# A nanobody against a Bacteroidota fasciclin domain

The target is a fasciclin domain-containing protein from Bacteroidota, and the sequence used here may be a single domain of it. The site is built largely from loops, flanked by strand and helix residues. The binder is a nanobody, and both chains are numbered sequentially, with no antibody numbering scheme.

Target: DHKTLVTAVQTAGLVDVLSNAGPFTVFAPTDAAFGALPKGTVEDLLKEKNRDKLTDILQYHVAVAGYPAEVLTDGRILSMVNGGSATISNKDGVIMINDAKVVASVKASNGIVHVIDKVILPKAQ

Starting nanobody: QVQLQESGGGLVQAGGSLRLSCAASGSIDPIDVGGWYRQAPGKQREFVAISTEGRTLYAGSVKGRFTISRDNAKNTVYLQMNSLEPEDTAVYYCNVVIRYDNYWGQGTQVTVSA

Predicted complex (target, then binder):
């Protein structure tokens, strides 16, 4: 359920970061989350001319530290690998990163993954 | 309150070296993640280097020239910058994570003259 994310990571040359996440946290959009983007958006980002933009977006999905779900408290600000910030909300056990809902969490020996229902985008800077 | 003090920036000729320091005060807990970012005029802030427990990552443009390190006894993160090029000119920002909270420095200017 993450074929689009895998393709994007391979295209941007970021497989090593995600396959050996270590103490990082990956916020992984589902294929449905990518499908909610405007038609043609993913195809356009995969073009070579957009590689820097793709890398920036993917690095925005990786927090620089390990954040298991129990520490994703309301109002927490995360530093993302691209240098941007993302805000956690946690209302009645519903965890959001920006406007994306965390729908599942996986804590593995090689990293932490939170599955999200929307692609999160870095702010234009 | 945790505060970061960056130092070590300045003007240097191409080919030279600088060592940036980022000392965290106001916390008894050690730095879990230390990182450096930079922003050149008219460009977006970009990742330079991140040091975590057991792993170090570098931007491709600085790999082999820059080395990030940490001294947890001093709660300090360093960036050794060798073989500097004019394209390295930027404000360099320290970012640290301590007990799941992140903190940013005010930035230190590095200027590399041709």
């Amino acid at each position: 359920d993450h074929k689009t994310l895998v393709t994007a990571v391979q295209t941007a040359g970021l497989v090593d970061v995600l396959s050996n996440a270590g103490p990082f946290t990956v916020f992984a959009p589902t294929d449905a989350a990518f499908g909610a983007l405007p038609k043609g958006t993913v195809e356009d980002l995969l073009k070579e001319k957009n590689r820097d933009k793709l890398t920036d977006i993917l690095q925005y999905h990786v927090a620089v530290a390990g954040y298991p779900a129990e520490v994703l408290t309301d109002g927490r600000i995360l530093s993302m690998v691209n240098g941007g910030s993302a805000t956690i909300s946690n209302k009645d056990g519903v965890i959001m990163i920006n406007d994306a809902k965390v729908v599942a969490s996986v804590k593995a020996s090689n990293g932490i993954v939170h599955v999200i229902d929307k692609v999160i985008l870095p702010k234009a800077q | 309150q945790v505060q970061l003090q960056e130092s070590g920036g300045g003007l240097v000729q191409a080919g030279g070296s600088l060592r940036l320091s980022c000392a965290a005060s106001g916390s008894i807990d050690p730095i879990d993640v230390g990182g450096w970012y930079r922003q050149a005029p008219g460009k977006q802030r970009e990742f330079v280097a991140i040091s975590t427990e057991g792993r170090t990552l570098y931007a491709g443009s600085v790999k082999g020239r820059f080395t990030i390190s940490r001294d947890n006894a001093k709660n300090t993160v360093y960036l050794q910058m060798n073989s500097l090029e004019p394209e390295d000119t930027a404000v360099y920002y320290c970012n640290v994570v301590i007990r799941y909270d992140n903190y940013w420095g005010q930035g230190t200017q590095v200027t590399v003259s041709a």

Every complex here is a computer model, and every binding outcome is a prediction drawn from those models rather than a measurement.

At the start, the nanobody's CDR2 lies against target Pro23 and Phe24, while CDR1 meets Val64 and Ala65. CDR3 runs from target Tyr67 to the strand carrying Arg76, Ile77 and Ser79, and the framework covers Met80 through Gly83. Each round makes one swap in the working design, the best sequence so far, and is compared with it.

## The CDR3 and CDR2 contacts

Round 1 tries N102E in CDR3, and the result is expected to be a much weaker binder. Binder Asn102 hydrogen-bonds to the backbone of target Ile77 and to Ser79, against which it also rests. With glutamate, the modelling finds no reliable placement, so there are no new contacts to inspect. A negative charge may be unwelcome against this strand, especially beside binder Asp101. Asn102 stays.

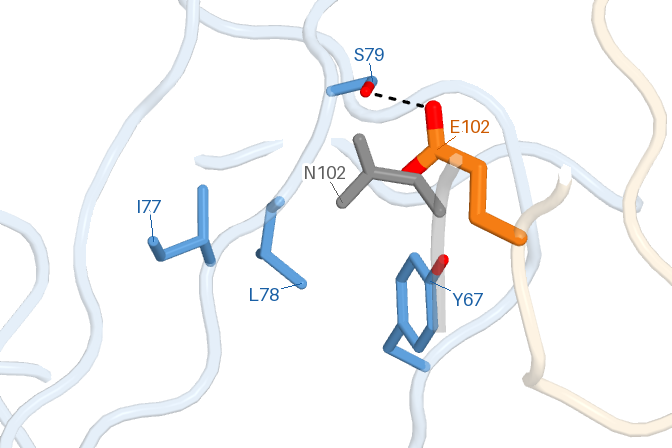
N102E near target Ile77, Leu78 and Ser79, with the old side chain in gray, the new one in orange and the target's residues in blue. These views use one predicted model apiece and draw its polar contacts as dashes; the text goes by what most predictions agree on, which may be fewer bonds.

Round 2 makes L57M in CDR2, with no real change in expected binding. Leucine leans on target Phe24, and the longer methionine reaches Val17 and Ala21 too. Nearby contacts grow a little, but binder Asn95 loses its hydrogen bond to target Ser79. Either hydrophobic side chain seems adequate, and leucine is kept.

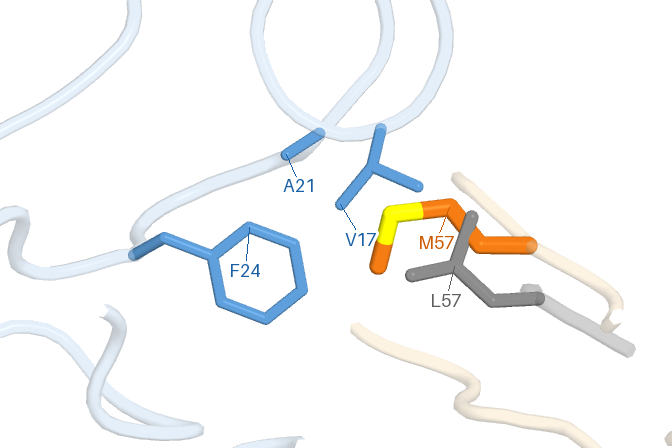
L57M beside target Val17, Ala21 and Phe24.

With Y100L in round 3, the nanobody is expected to be a weaker binder. Like the CDR3 tyrosine, leucine lies against target Tyr67 and Val71 and bonds through its backbone to Tyr67 and Arg76. Farther off, binder Tyr37 loses its hydrogen bond to target Met80, and binder Gln44 leaves Gln125. The local contacts do not explain the drop, though a flat ring may fit this surface better. The tyrosine remains.

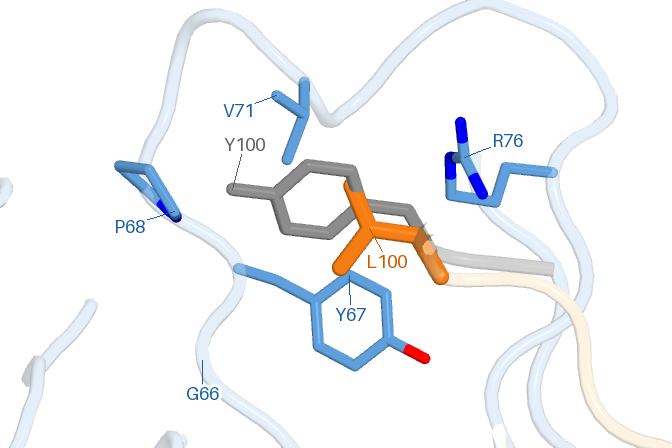
Y100L with target Tyr67, Val71 and Arg76.

## Around target Val64

Round 4 brings V33A in CDR1, which is expected to bind about as well as the working design. Valine touches target Val64 and Ala65, whereas alanine reaches only Val64. Binder Ile50 now meets Val64 as well, perhaps making up for the lost bulk. The swap is not carried forward.

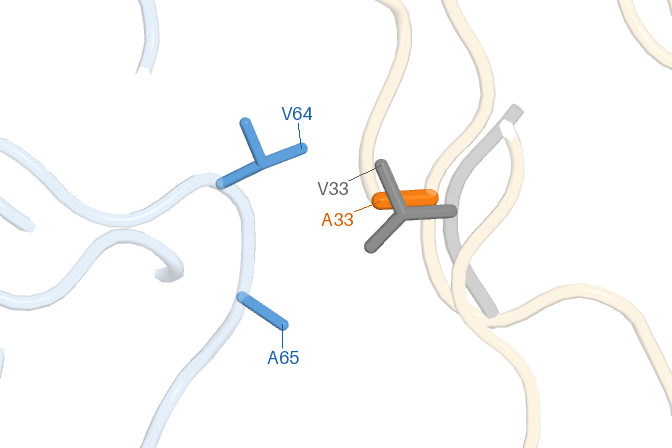
V33A facing target Val64 and Ala65.

In round 5, I50Y in CDR2 leaves predicted binding essentially level. Isoleucine sits against target Phe24 and Val81, and tyrosine keeps Phe24 while trading Val81 for Val64. Exchanging one hydrophobic neighbour for another apparently gains nothing, so Ile50 stays.

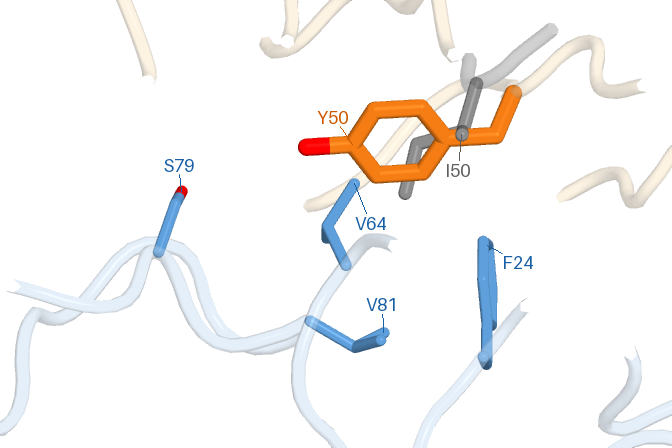
I50Y among target Phe24, Val64 and Val81.

T52N, the CDR2 swap in round 6, is expected to give a stronger binder. Threonine simply rests on target Pro23 and Phe24. Asparagine keeps the Pro23 contact and hydrogen-bonds to the backbones of Pro23 and Val64, so its amide bridges separate target loops. Binder Ile50 also gains target Val64, and binder Glu53 gains Pro23. The bridge is the likely source of the improvement, and Asn52 joins the working design.

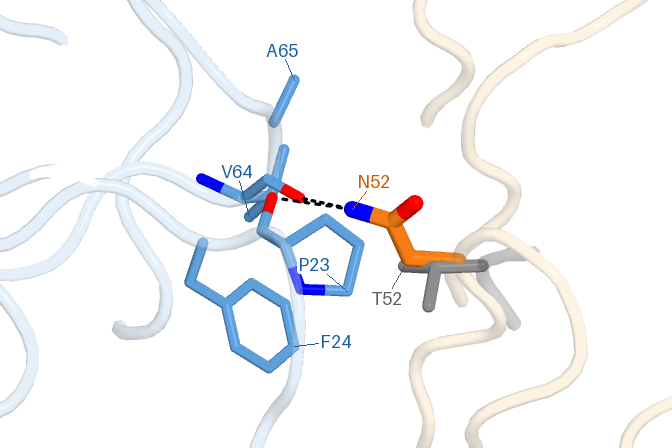
T52N with target Pro23, Phe24, Val64 and Ala65.

## The Ile77 strand and the Phe24 patch

Round 7 tests N102H, and expected binding hardly moves. Histidine preserves the hydrogen bond to the target Ile77 backbone, gives up the one to Ser79, and lies along Ile77, Leu78 and Ser79. Binder Arg55 also picks up a bond to the backbone of target Asp16. This suggests that the Ser79 bond is replaceable, but the working design keeps asparagine.

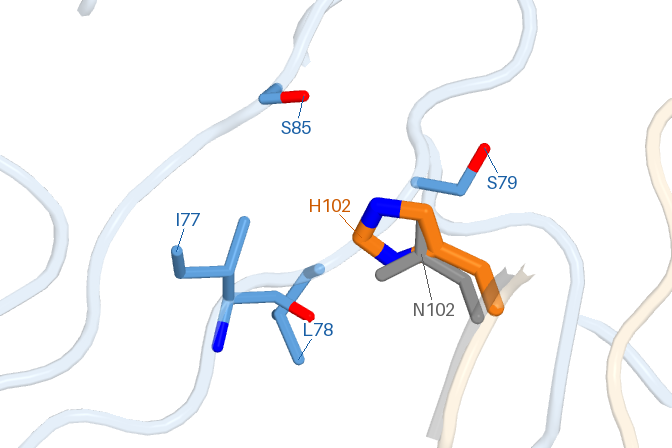
N102H along target Ile77, Leu78 and Ser79.

Round 8's swap, I50F, is expected to make a weaker binder. By now Ile50 touches target Phe24, Val64 and Val81, and phenylalanine drops Val81. Binder Tyr37 loses target Asn82, although binder Trp104 gains a hydrogen bond to Ser79. Tyrosine also gave up Val81 without a predicted penalty, but it did so before Asn52 arrived, when Val64 was a new contact to gain in exchange. Background or the hydroxyl could explain the difference. Isoleucine is retained.

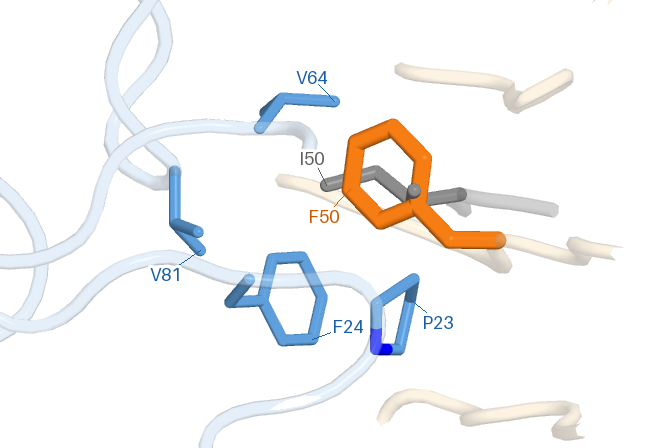
I50F among target Phe24, Val64 and Val81.

In round 9, L57A is expected to yield a far weaker binder. Leucine here covers target Val17 and Phe24, while alanine reaches only Val17. The losses spread: binder Ile50 leaves target Val81, Asn52 no longer rests on Pro23, and Tyr37 loses its bond to Met80. Since methionine was tolerated, the need is probably for enough hydrophobic bulk to reach Phe24 and steady CDR2. Leu57 stays.

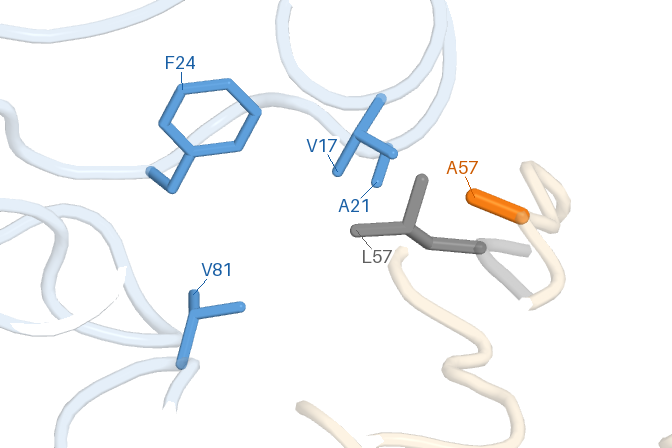
L57A near target Val17, Ala21 and Phe24.

## The rim of the interface

Round 10 introduces R99N in CDR3, and the binding prediction is much the same. Arginine and asparagine alike only graze target Arg76, which probably explains why removing the charge matters so little. The swap is set aside.

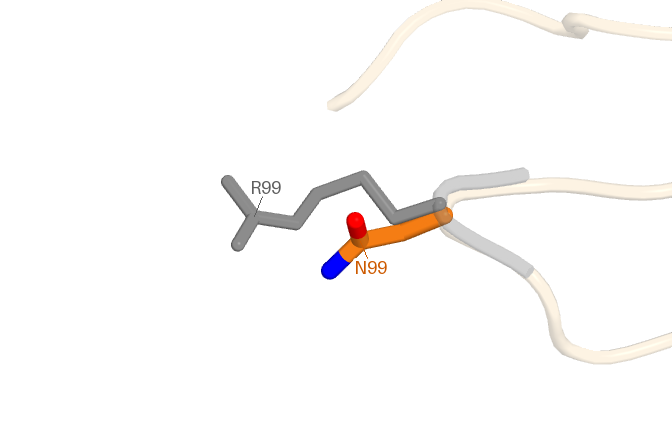
R99N, with no target residue close enough to be drawn.

R55Y in round 11 is expected to make neither a stronger nor a weaker binder. In the working design, this CDR2 arginine merely brushes the target loop from Asn20 to Pro23. Tyrosine settles onto Gly22 and Pro23, but a ring at this edge seems to add little. Arg55 remains.

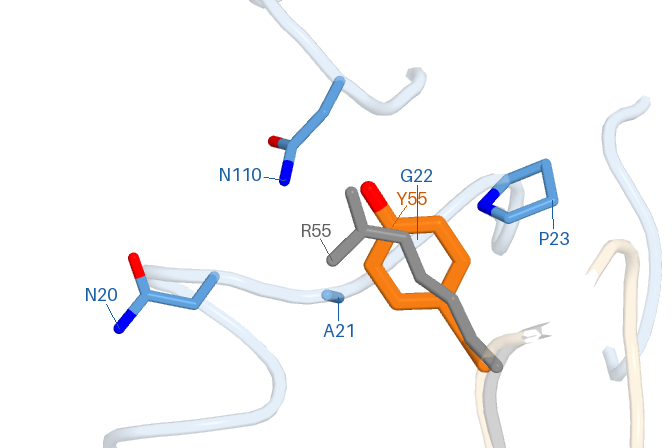
R55Y beside the target loop from Asn20 to Pro23.

## Against target Tyr67

Round 12 tries Y100Q, and a weaker binder is expected. Glutamine retains tyrosine's backbone bonds to target Tyr67 and Arg76, still touches Tyr67 and Val71, and adds a hydrogen bond to the Gly66 backbone. The contacts alone would not predict a loss. Presumably a slim polar chain covers this surface less well than a ring, and the swap is dropped.

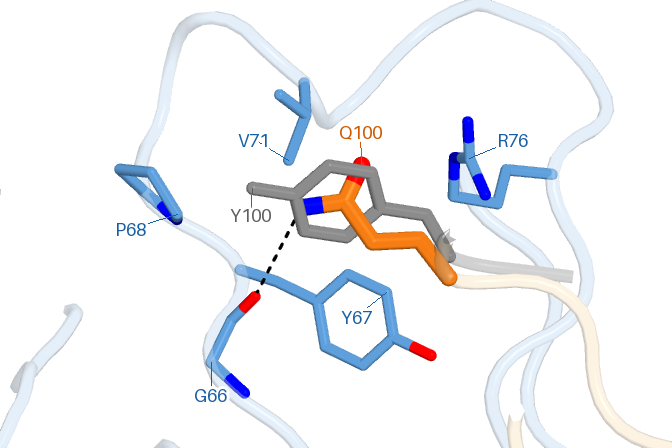
Y100Q with target Gly66, Tyr67, Val71 and Arg76.

Y100K, in round 13, is also expected to weaken binding. Lysine bonds to the target Gly66 backbone and keeps the main-chain link to Tyr67. It loses Val71 and the backbone bond to Arg76, lying instead against that like-charged residue. Charge may contribute, but the missing aromatic ring is what leucine, glutamine and lysine have in common. Tyr100 is kept.

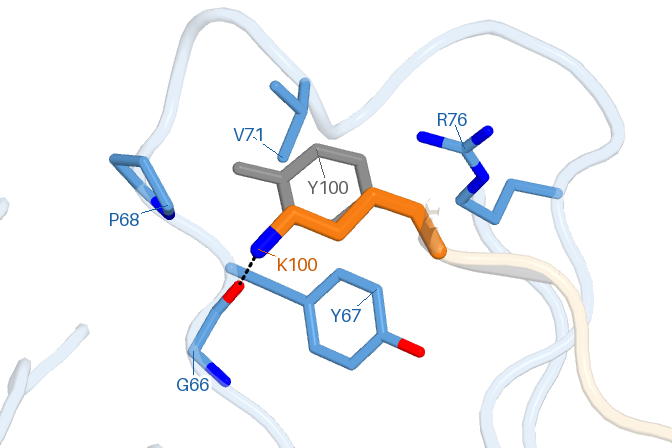
Y100K with target Gly66, Tyr67, Val71 and Arg76.

## The Pro23 and Val64 loops and the Ile77 strand

Round 14 makes N52H, which is expected to be a weaker binder. Histidine still touches target Pro23 but forms none of asparagine's backbone hydrogen bonds. Binder Tyr37 also loses its bond to target Met80 and its contact with Asn82. The ring likely cannot place its polar atoms where the amide does, so Asn52 stays.

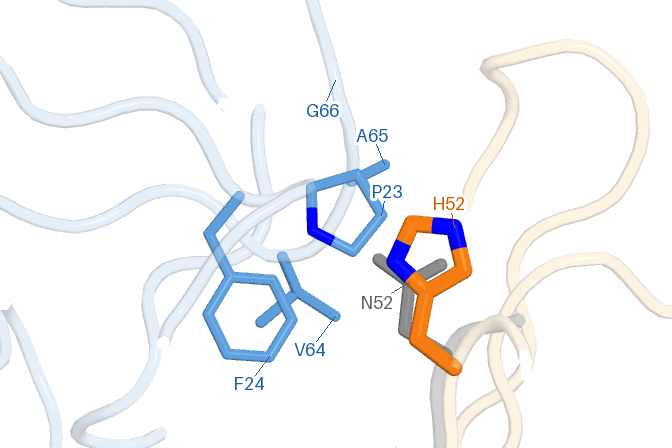
N52H near target Pro23, Phe24 and Val64.

With N102P in round 15, the nanobody is expected to be a stronger binder. Proline gives up asparagine's hydrogen bonds to target Ile77 and Ser79 and simply rests against Ile77. Contacts do not account for the gain. One possibility is that proline stiffens CDR3 in a suitable shape, which asparagine, histidine and glutamate would not do. Pro102 enters the working design.

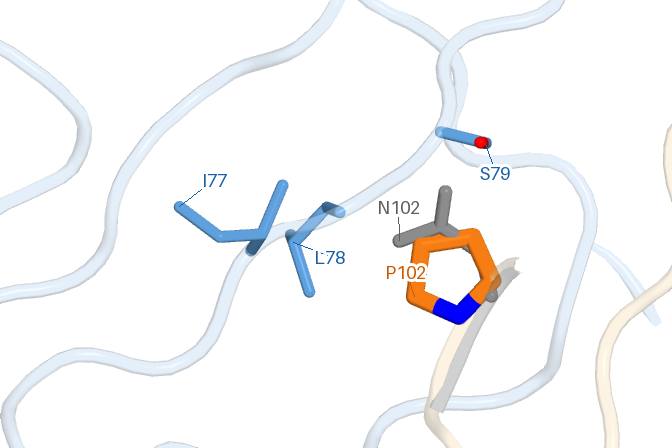
N102P beside target Ile77, Leu78 and Ser79.

Round 16 tests V33L, and the expectation is a much weaker binder. Leucine keeps target Val64 but loses Ala65. Binder Ile50 also leaves Val64, and Asn52 loses its bonds to the Pro23 and Val64 backbones. Alanine was tolerated, albeit before Asn52 was present, so the likely problem is excess bulk disturbing CDR2. Valine is retained.

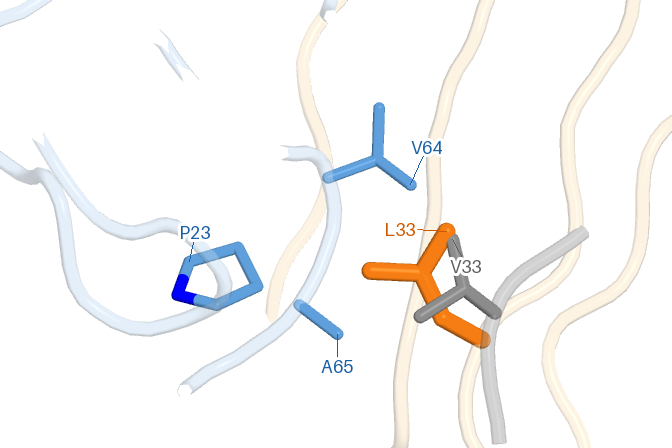
V33L with target Pro23, Val64 and Ala65.

## The resulting complex

The best design carries T52N and N102P. It is expected to be a far stronger binder than the starting nanobody, although confidence in its modelled interface is only moderate.

Final nanobody: QVQLQESGGGLVQAGGSLRLSCAASGSIDPIDVGGWYRQAPGKQREFVAISNEGRTLYAGSVKGRFTISRDNAKNTVYLQMNSLEPEDTAVYYCNVVIRYDPYWGQGTQVTVSA

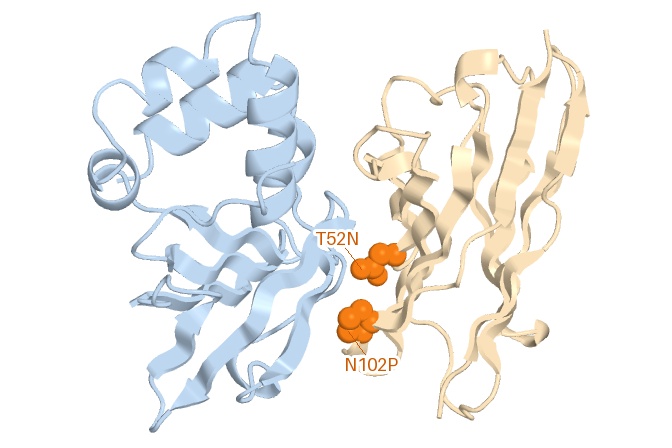
The whole final complex, with the target in pale blue, the binder in pale orange and the side chains that differ from the start as orange spheres.

## What this target wants

The predictions favor a closely fitted hydrophobic patch over target Phe24, Val64 and Val81. That means a small side chain at binder position 33, isoleucine at 50, and leucine or methionine at 57. Beside the patch, they favor asparagine at 52, whose amide reaches the Pro23 and Val64 backbones.

In CDR3, they favor tyrosine at 100 against target Tyr67 and Val71, and proline at 102 against Ile77. Binder positions 55 and 99 look permissive, on one swap each. Binder Tyr37, Asn95 and Asp101 make polar contacts with the target Met80–Val81 backbone, Ser79 and Arg76 respectively, but their importance is untested.

The models argue against enlarging position 33, trimming 57 to alanine, phenylalanine at 50, histidine at 52, losing the ring at 100, and glutamate at 102. Extra contacts alone are a poor guide here: glutamine at 100 adds a hydrogen bond yet is predicted to bind more weakly, while proline at 102 sheds hydrogen bonds and is predicted to bind more strongly.